Substitutions in a minibinder against a HIT domain-containing protein

The target was a HIT domain-containing protein, possibly represented here by a single domain. The site combined helical surfaces and neighbouring loops, with both hydrophobic and charged side chains, and a 77-residue minibinder lay against it mainly through two helices. All structures and binding outcomes below were computed from modelled complexes, not measured.

Target sequence: MFALDPRLQQDTLSIGDFPLCRLLLSNDSNYPWFILVPRREAISEIFQLDVAEQQQLWQETTALSQVLKDSFDADKLNVAALGNVVSQLHMHVIVRKREDAAWPAPVWGKQPAKPYSSEQIAAIRERLRLILTDDFTFLEG

Starting binder sequence: MRKHDFKKIFLTNFRNVLENNPKGDPEPALKEMYALFKYVLNKALKKGEYEEAIELIEDYIEFLESAIEEIKEREKQ

Backbone model:
């Protein structure tokens, strides 16, 4: 059975599922910071997915990137698979703006996470319902 | 039948972005809401969902009116 690593579960909000990946939102309101986790057991590296799954992962990553670039007025997307703390394979997709707190540096280690409030979470979930309408199933939280 | 309260979505997200701006500059928040509006409007028009597009436009106008009041109020402080 697929299960999120406890640290990912603890530090994120589950949004919903693409055909392969669970979409998470990192609980840091400094950045719109999304995470895709392929729903497969015992996967820590991209090459451990079969070729069709690797292609599906990239299709979902790039589809999400396009939606976020357009609908969040992003200056850039940062896409990364950093997994030294949490080994479960997860793909970061981060909306970057020139005025954000870390620009031009990567977001890691720049400042403490700023948790979303309940009201902020509700607003983001509704916003995502407007933009994630193709091959996506929302998980209610 | 309305699927979404667009005004509430825009206004709440506008406030969230504005609160995270260290200078209190409304421009990034306004630009982000306009990007969201364009994205949703374009999808509705491509799908031929013109009633939803009208509702979105009407709610976006109301959002802008509310945003103006928020900006004016912040300038008094």
């Amino acid at each position: 059975m697929f299960a999120l690593d406890p640290r990912l579960q603890q530090d994120t909000l589950s949004i919903g599922d693409f055909p392969l990946c669970r979409l998470l939102l990192s609980n840091d309101s400094n950045y719109p910071w999304f995470i895709l986790v392929p729903r497969r057991e015992a996967i820590s590296e991209i090459f451990q997915l079969d070729v069709a799954e690797q292609q599906q992962l990239w299709q979902e990553t790039t589809a999400l990137s396009q939606v976020l670039k357009d609908s969040f007025d992003a200056d850039k997307l940062n896409v990364a698979a950093l997994g030294n703390v949490v080994s479960q394979l997860h793909m970061h997709v981060i909306v970057r703006k020139r005025e954000d707190a870390a620009w031009p540096a990567p977001v890691w280690g720049k400042q403490p996470a700023k948790p979303y409030s309940s009201e902020q979470i509700a607003a983001i979930r509704e916003r995502l319902r407007l933009i994630l309408t193709d091959d996506f199933t929302f998980l209610e939280g | 039948m309305r699927k979404h309260d667009f005004k509430k979505i825009f206004l709440t997200n506008f406030r969230n972005v504005l609160e995270n701006n260290p200078k209190g500059d409304p421009e990034p928040a306004l630009k982000e809401m306009y990007a969201l509006f364009k994205y949703v409007l374009n999808k509705a028009l491509k799908k031929g969902e013109y009633e939803e597009a009208i509702e979105l436009i009407e709610d976006y106008i109301e959002f802008l009116e509310s945003a103006i009041e928020e900006i004016k109020e912040r300038e008094k402080q």

Each trial made one substitution in the running best, initially the starting binder, and was compared with it.

1. Leucine in place of Glu32, in the binder's second helix, reduced predicted binding. Glutamate had packed against target Phe72 and Arg127 and formed salt bridges with target Lys97 and Arg127. Leucine kept the packing but could not pair with either charge, which probably explained the decline, although contacts also shifted elsewhere.

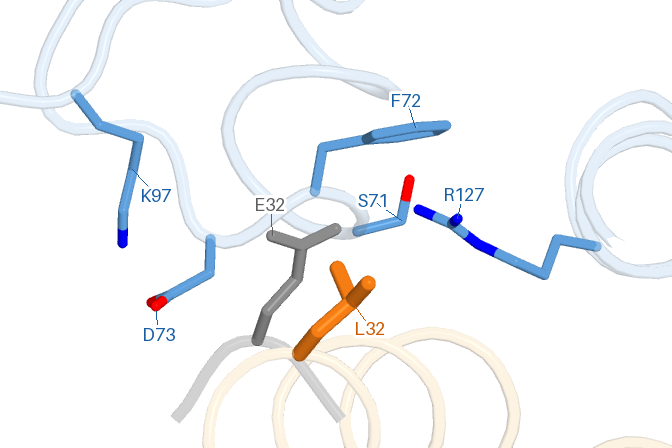
Leucine in place of binder Glu32 near target Phe72, Lys97 and Arg127, with the old side chain gray, the new one orange and target residues blue. Here and below, any dashes link polar atoms that lie close in one sampled model; the text follows the consensus of the predictions, so the two can differ.

2. With tyrosine in place of binder Glu32, computed binding went down sharply. The complex could not be modelled reliably, leaving the new contacts unknown. A bulky, neutral ring was presumably a poor replacement for a carboxylate beside target Lys97 and Arg127.

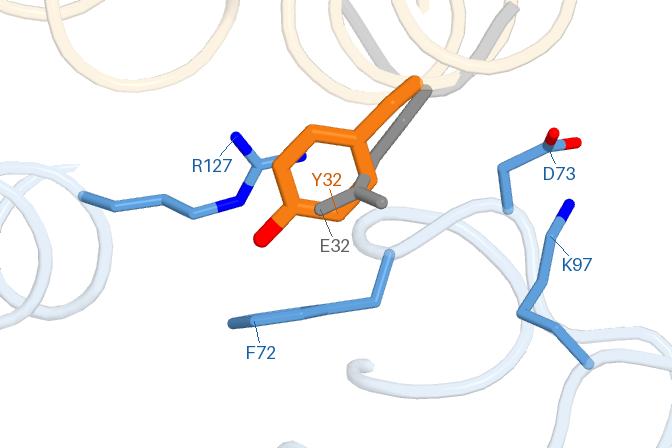
Tyrosine in place of binder Glu32, with target Phe72, Lys97 and Arg127.

3. Glutamine in place of Asn20, in the binder's first helix, left predicted binding about the same. The longer amide retained the hydrogen bond to the backbone of target Ser29 but lost the one to target Lys114, which apparently contributed little.

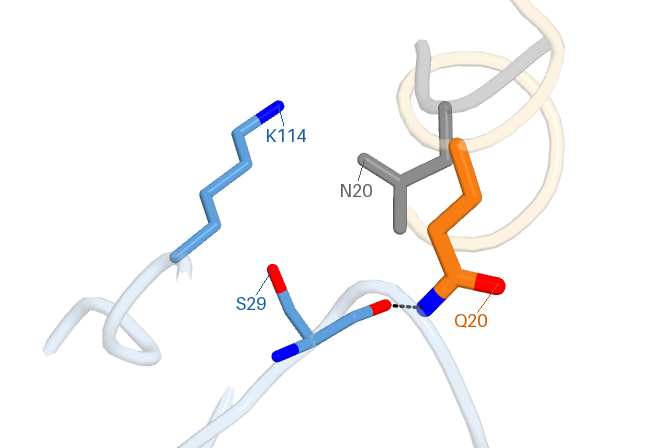
Glutamine in place of binder Asn20, with target Ser29 and Lys114.

4. Tyrosine in place of His4, in a loop near the binder's N-terminus, made little difference to computed binding. Both rings rested on target Leu130. Tyrosine also reached target Arg129, without evident benefit.

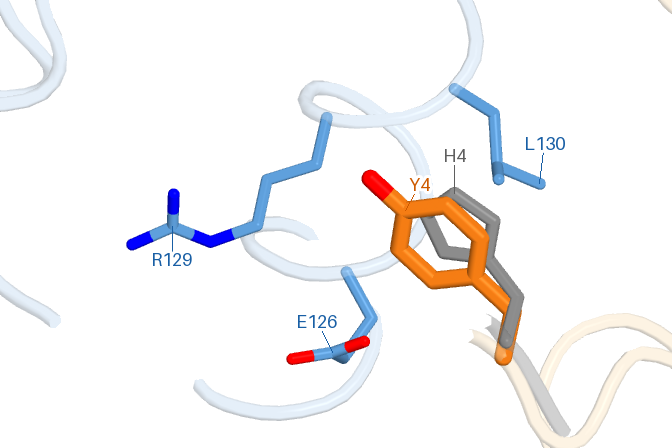
Tyrosine in place of binder His4, with target Arg129 and Leu130.

5. Isoleucine in place of binder Glu32 was expected to hurt binding. The salt bridges disappeared, and the branched side chain only grazed target Ser71, Phe72, Asp73 and Arg127. Binder Ile9 and Thr12 also lost some packing. As with leucine, the missing negative charge was the likely cause.

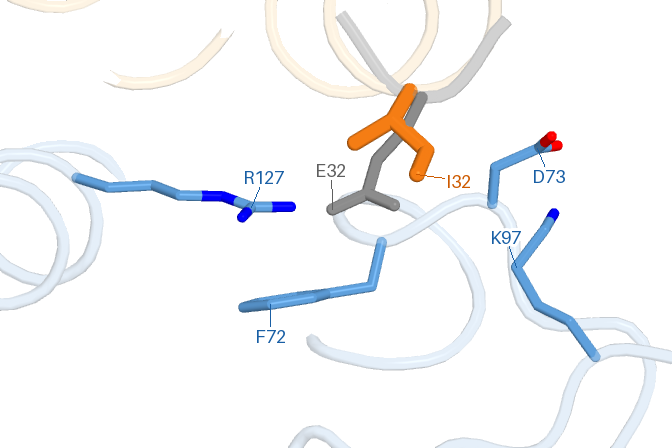
Isoleucine in place of binder Glu32, with target Phe72, Asp73, Lys97 and Arg127.

6. Predicted binding was essentially unchanged by arginine in place of Lys47, in the binder's second helix. Both side chains were long and positive, and neither did more than brush target Thr133.

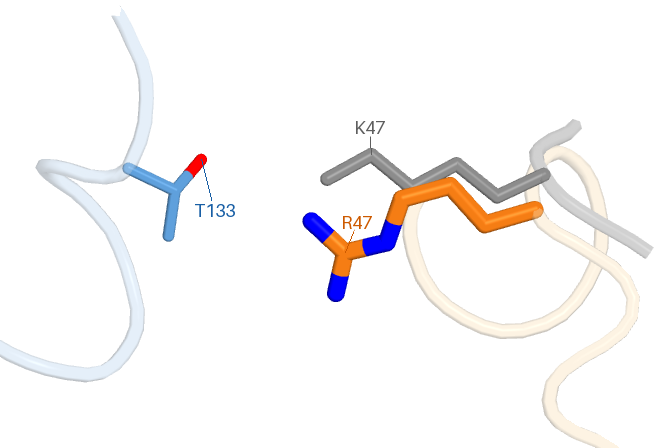
Arginine in place of binder Lys47, with target Thr133.

7. With aspartate in place of Glu19, in the binder's first helix, computed binding held steady. Glutamate had lain at the fringe of target Lys114 and Gln120, whereas the shorter acid approached only Lys114. Binder Asn13 and Asn16 lost packing on target Ala123 and Gln120, respectively, at no clear cost.

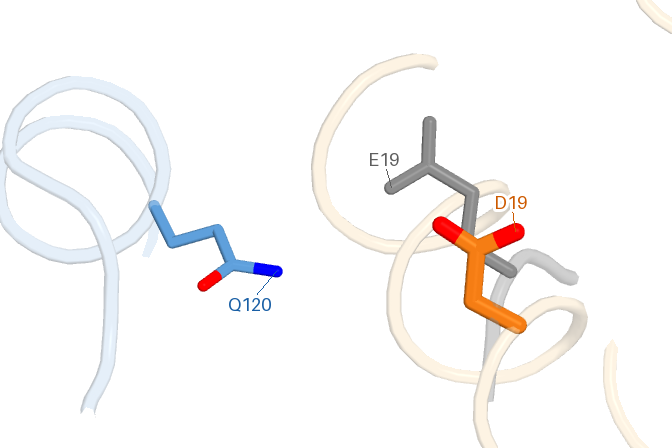
Aspartate in place of binder Glu19, with target Gln120.

8. Arginine in place of Lys31, in the binder's second helix, was expected neither to help nor to hurt. Lysine had scarcely met target Asp73, while arginine packed against it and formed salt bridges with both Asp73 and target Glu99. However, binder Glu27 now lay close to Glu99, and repulsion between these acids may have offset the gain.

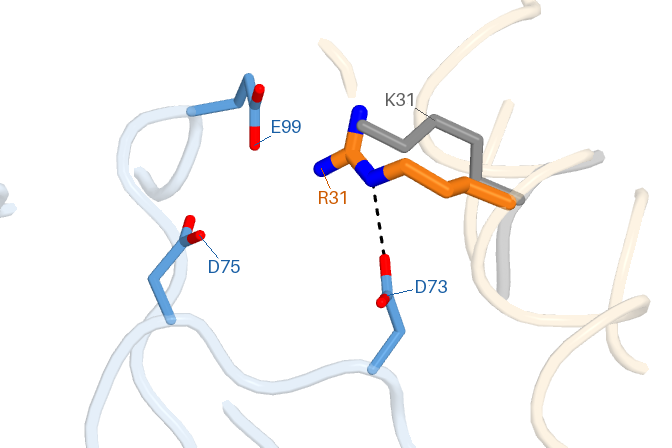
Arginine in place of binder Lys31, with target Asp73, Asp75 and Glu99.

9. Threonine in place of binder Asn20 had no appreciable effect on predicted binding. It lost the hydrogen bonds to target Ser29 and Lys114 and kept only a faint contact with Ser29. Together with the glutamine result, this suggested that neither bond was important.

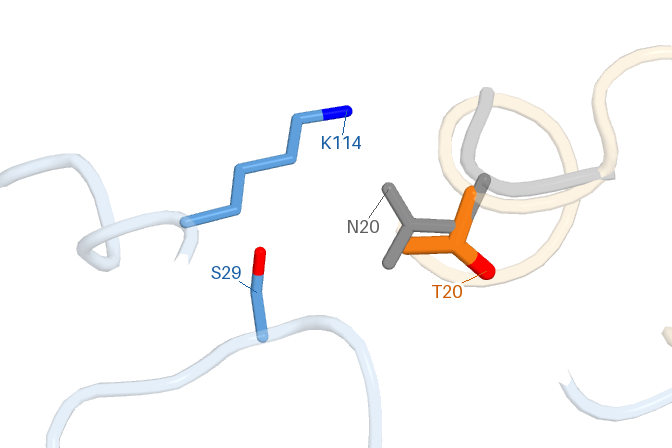
Threonine in place of binder Asn20, with target Ser29 and Lys114.

10. Arginine in place of Tyr39, in the binder's second helix, made the design less likely to bind, by the model. Tyrosine had covered target Val67, Asp70, Ser71 and Ile131. Arginine lost the packing on Asp70 but gained a hydrogen bond to the Ile131 backbone, while binder Lys43 traded its hydrogen bond with target Thr133 for one to the target's Leu130 backbone. A flexible, charged chain seemed to suit this partly hydrophobic patch less well than a broad ring.

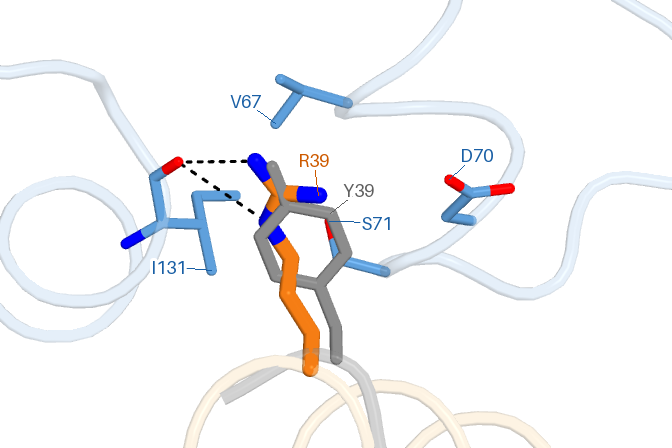
Arginine in place of binder Tyr39, with target Val67, Asp70, Ser71 and Ile131.

11. Lysine in place of binder Glu32 greatly reduced predicted binding. No dependable binding arrangement emerged. Reversing the charge would have removed the salt bridges and set a positive group against target Lys97 and Arg127, so repulsion was a plausible explanation.

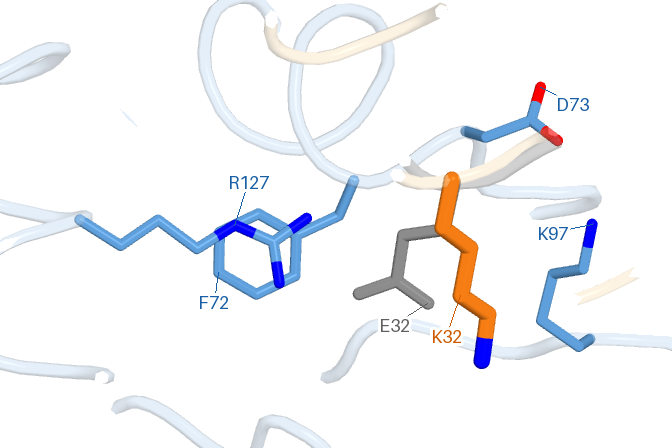
Lysine in place of binder Glu32, with target Phe72, Lys97 and Arg127.

12. Computed binding went down with valine in place of Leu36, in the binder's second helix. Both residues packed on target Arg127. Elsewhere, binder Ala35 gained contact with target Ser71 and binder Pro28 lost contact with target Glu99. The contacts gave no clear explanation, though valine is smaller and less favourable in helices.

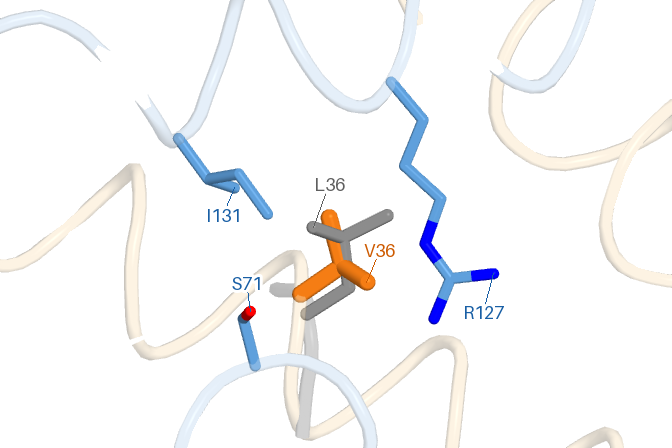
Valine in place of binder Leu36, with target Ser71, Arg127 and Ile131.

13. By the model, valine in place of binder Glu32 made binding less likely. It made only glancing contacts with target Ser71, Phe72, Asp73, Lys97 and Arg127, and binder Ile9 and Thr12 again lost some packing. Leucine, isoleucine and valine had all lowered predicted binding despite their different shapes, pointing to the lost salt bridges.

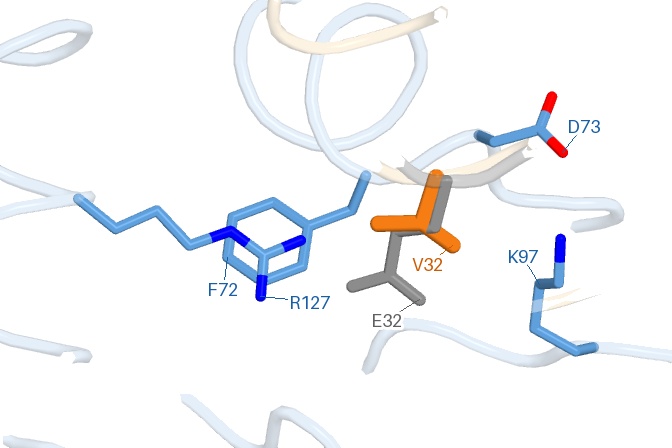
Valine in place of binder Glu32, with target Phe72, Asp73, Lys97 and Arg127.

14. Tryptophan in place of binder Glu32 was expected to hurt binding severely. As with tyrosine, the binder's placement was too uncertain to assign contacts. Both aromatics fared worse than the aliphatic residues, suggesting that bulk compounded the loss of charge pairing with target Lys97 and Arg127.

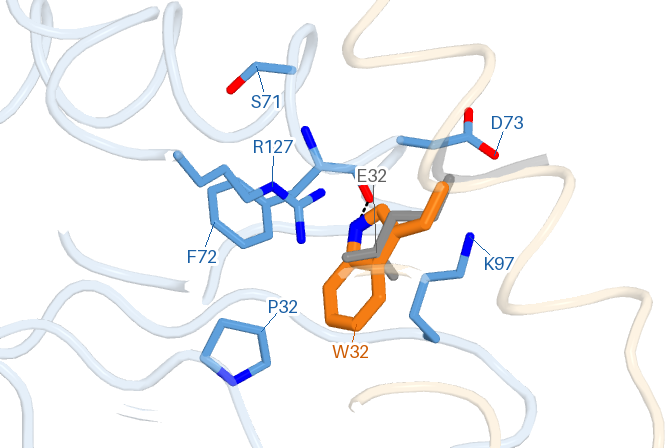
Tryptophan in place of binder Glu32, with target Phe72, Asp73, Lys97 and Arg127.

15. Leucine in place of binder Tyr39 lowered computed binding. It still packed on target Ser71 and Ile131, but no longer on Val67 or Asp70. Both leucine and arginine covered less of the patch than tyrosine, so the ring's breadth probably mattered more than hydrophobicity alone.

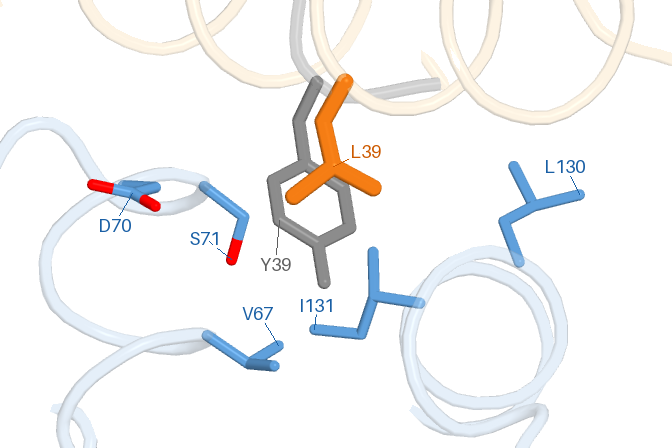
Leucine in place of binder Tyr39, with target Val67, Asp70, Ser71 and Ile131.

16. Methionine in place of Asn16, in the binder's first helix, improved predicted binding. Asparagine had packed only on target Gln120, whereas methionine also reached target Tyr116 and Ile124. The longer, nonpolar chain probably buried more hydrophobic surface, outweighing the loss of packing between binder Asn13 and target Ala123. This design became the running best.

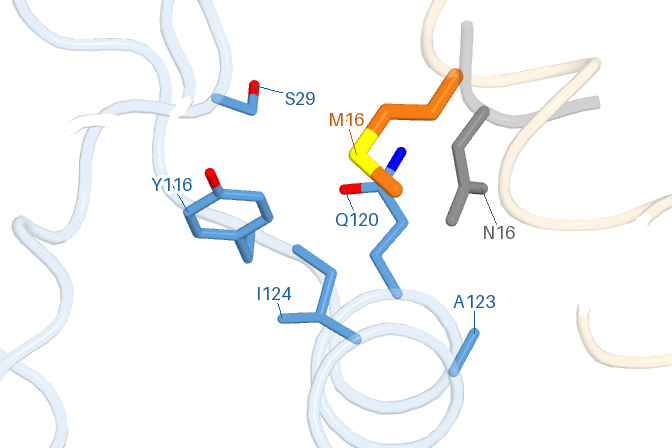
Methionine in place of binder Asn16, with target Tyr116, Gln120 and Ile124.

17. With isoleucine in place of Pro28, in the second helix of the Met16 binder, computed binding went up. Both residues packed on target Glu99, so the local contacts did not explain the gain. Along the first helix, binder Glu19 and Asn20 gained hydrogen bonds to target Gln120, and binder Asn13 regained packing on target Ala123 but lost a hydrogen bond to target Arg127. Binder Thr12 lost its packing on target Glu119 and Ala123. Removing the rigid proline may have let the helices settle differently. The substitution was carried forward.

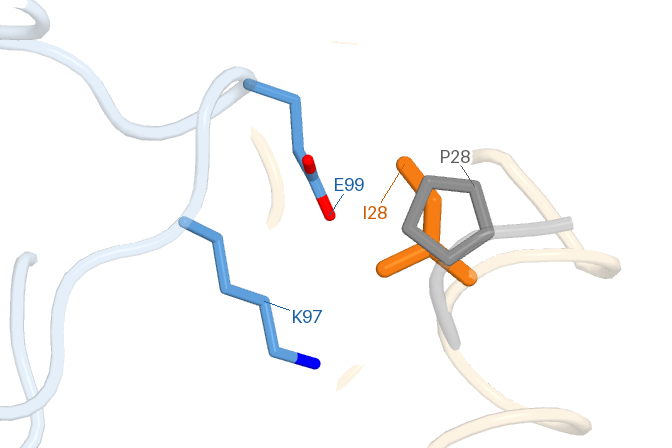
Isoleucine in place of binder Pro28, with target Lys97 and Glu99.

The best design overall carried methionine in place of Asn16 and isoleucine in place of Pro28. Its interface was modelled with confidence, and its predicted binding was much better than that of the starting binder.

Final binder sequence: MRKHDFKKIFLTNFRMVLENNPKGDPEIALKEMYALFKYVLNKALKKGEYEEAIELIEDYIEFLESAIEEIKEREKQ

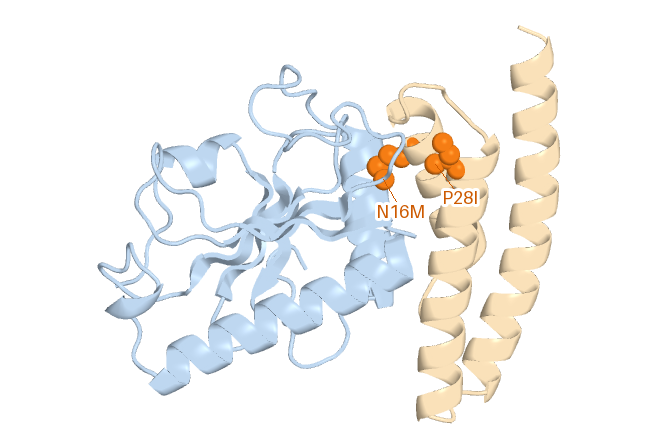
The final complex, with the target pale blue, the binder pale orange and the substituted side chains as orange spheres.

The predictions favoured, above all, glutamate at binder position 32, paired with target Lys97 and Arg127. Aliphatic replacements there reduced predicted binding, and aromatic residues or lysine reduced it far more. They also favoured a broad tyrosine ring at binder position 39, spanning target Val67, Asp70, Ser71 and Ile131, over arginine or leucine, and leucine over valine at position 36 against target Arg127. At binder position 16 they preferred a long, nonpolar methionine reaching target Tyr116 and Ile124, and at position 28, isoleucine over proline. Binder Phe6, Ile9 and Val40 packed on target Leu130 but were not varied. Binder positions 4, 19, 20, 31 and 47 tolerated the substitutions tried, and added salt bridges at position 31 brought no predicted gain. Overall, the models favoured keeping the acidic anchor and the packing of the second helix while extending hydrophobic contact from the first.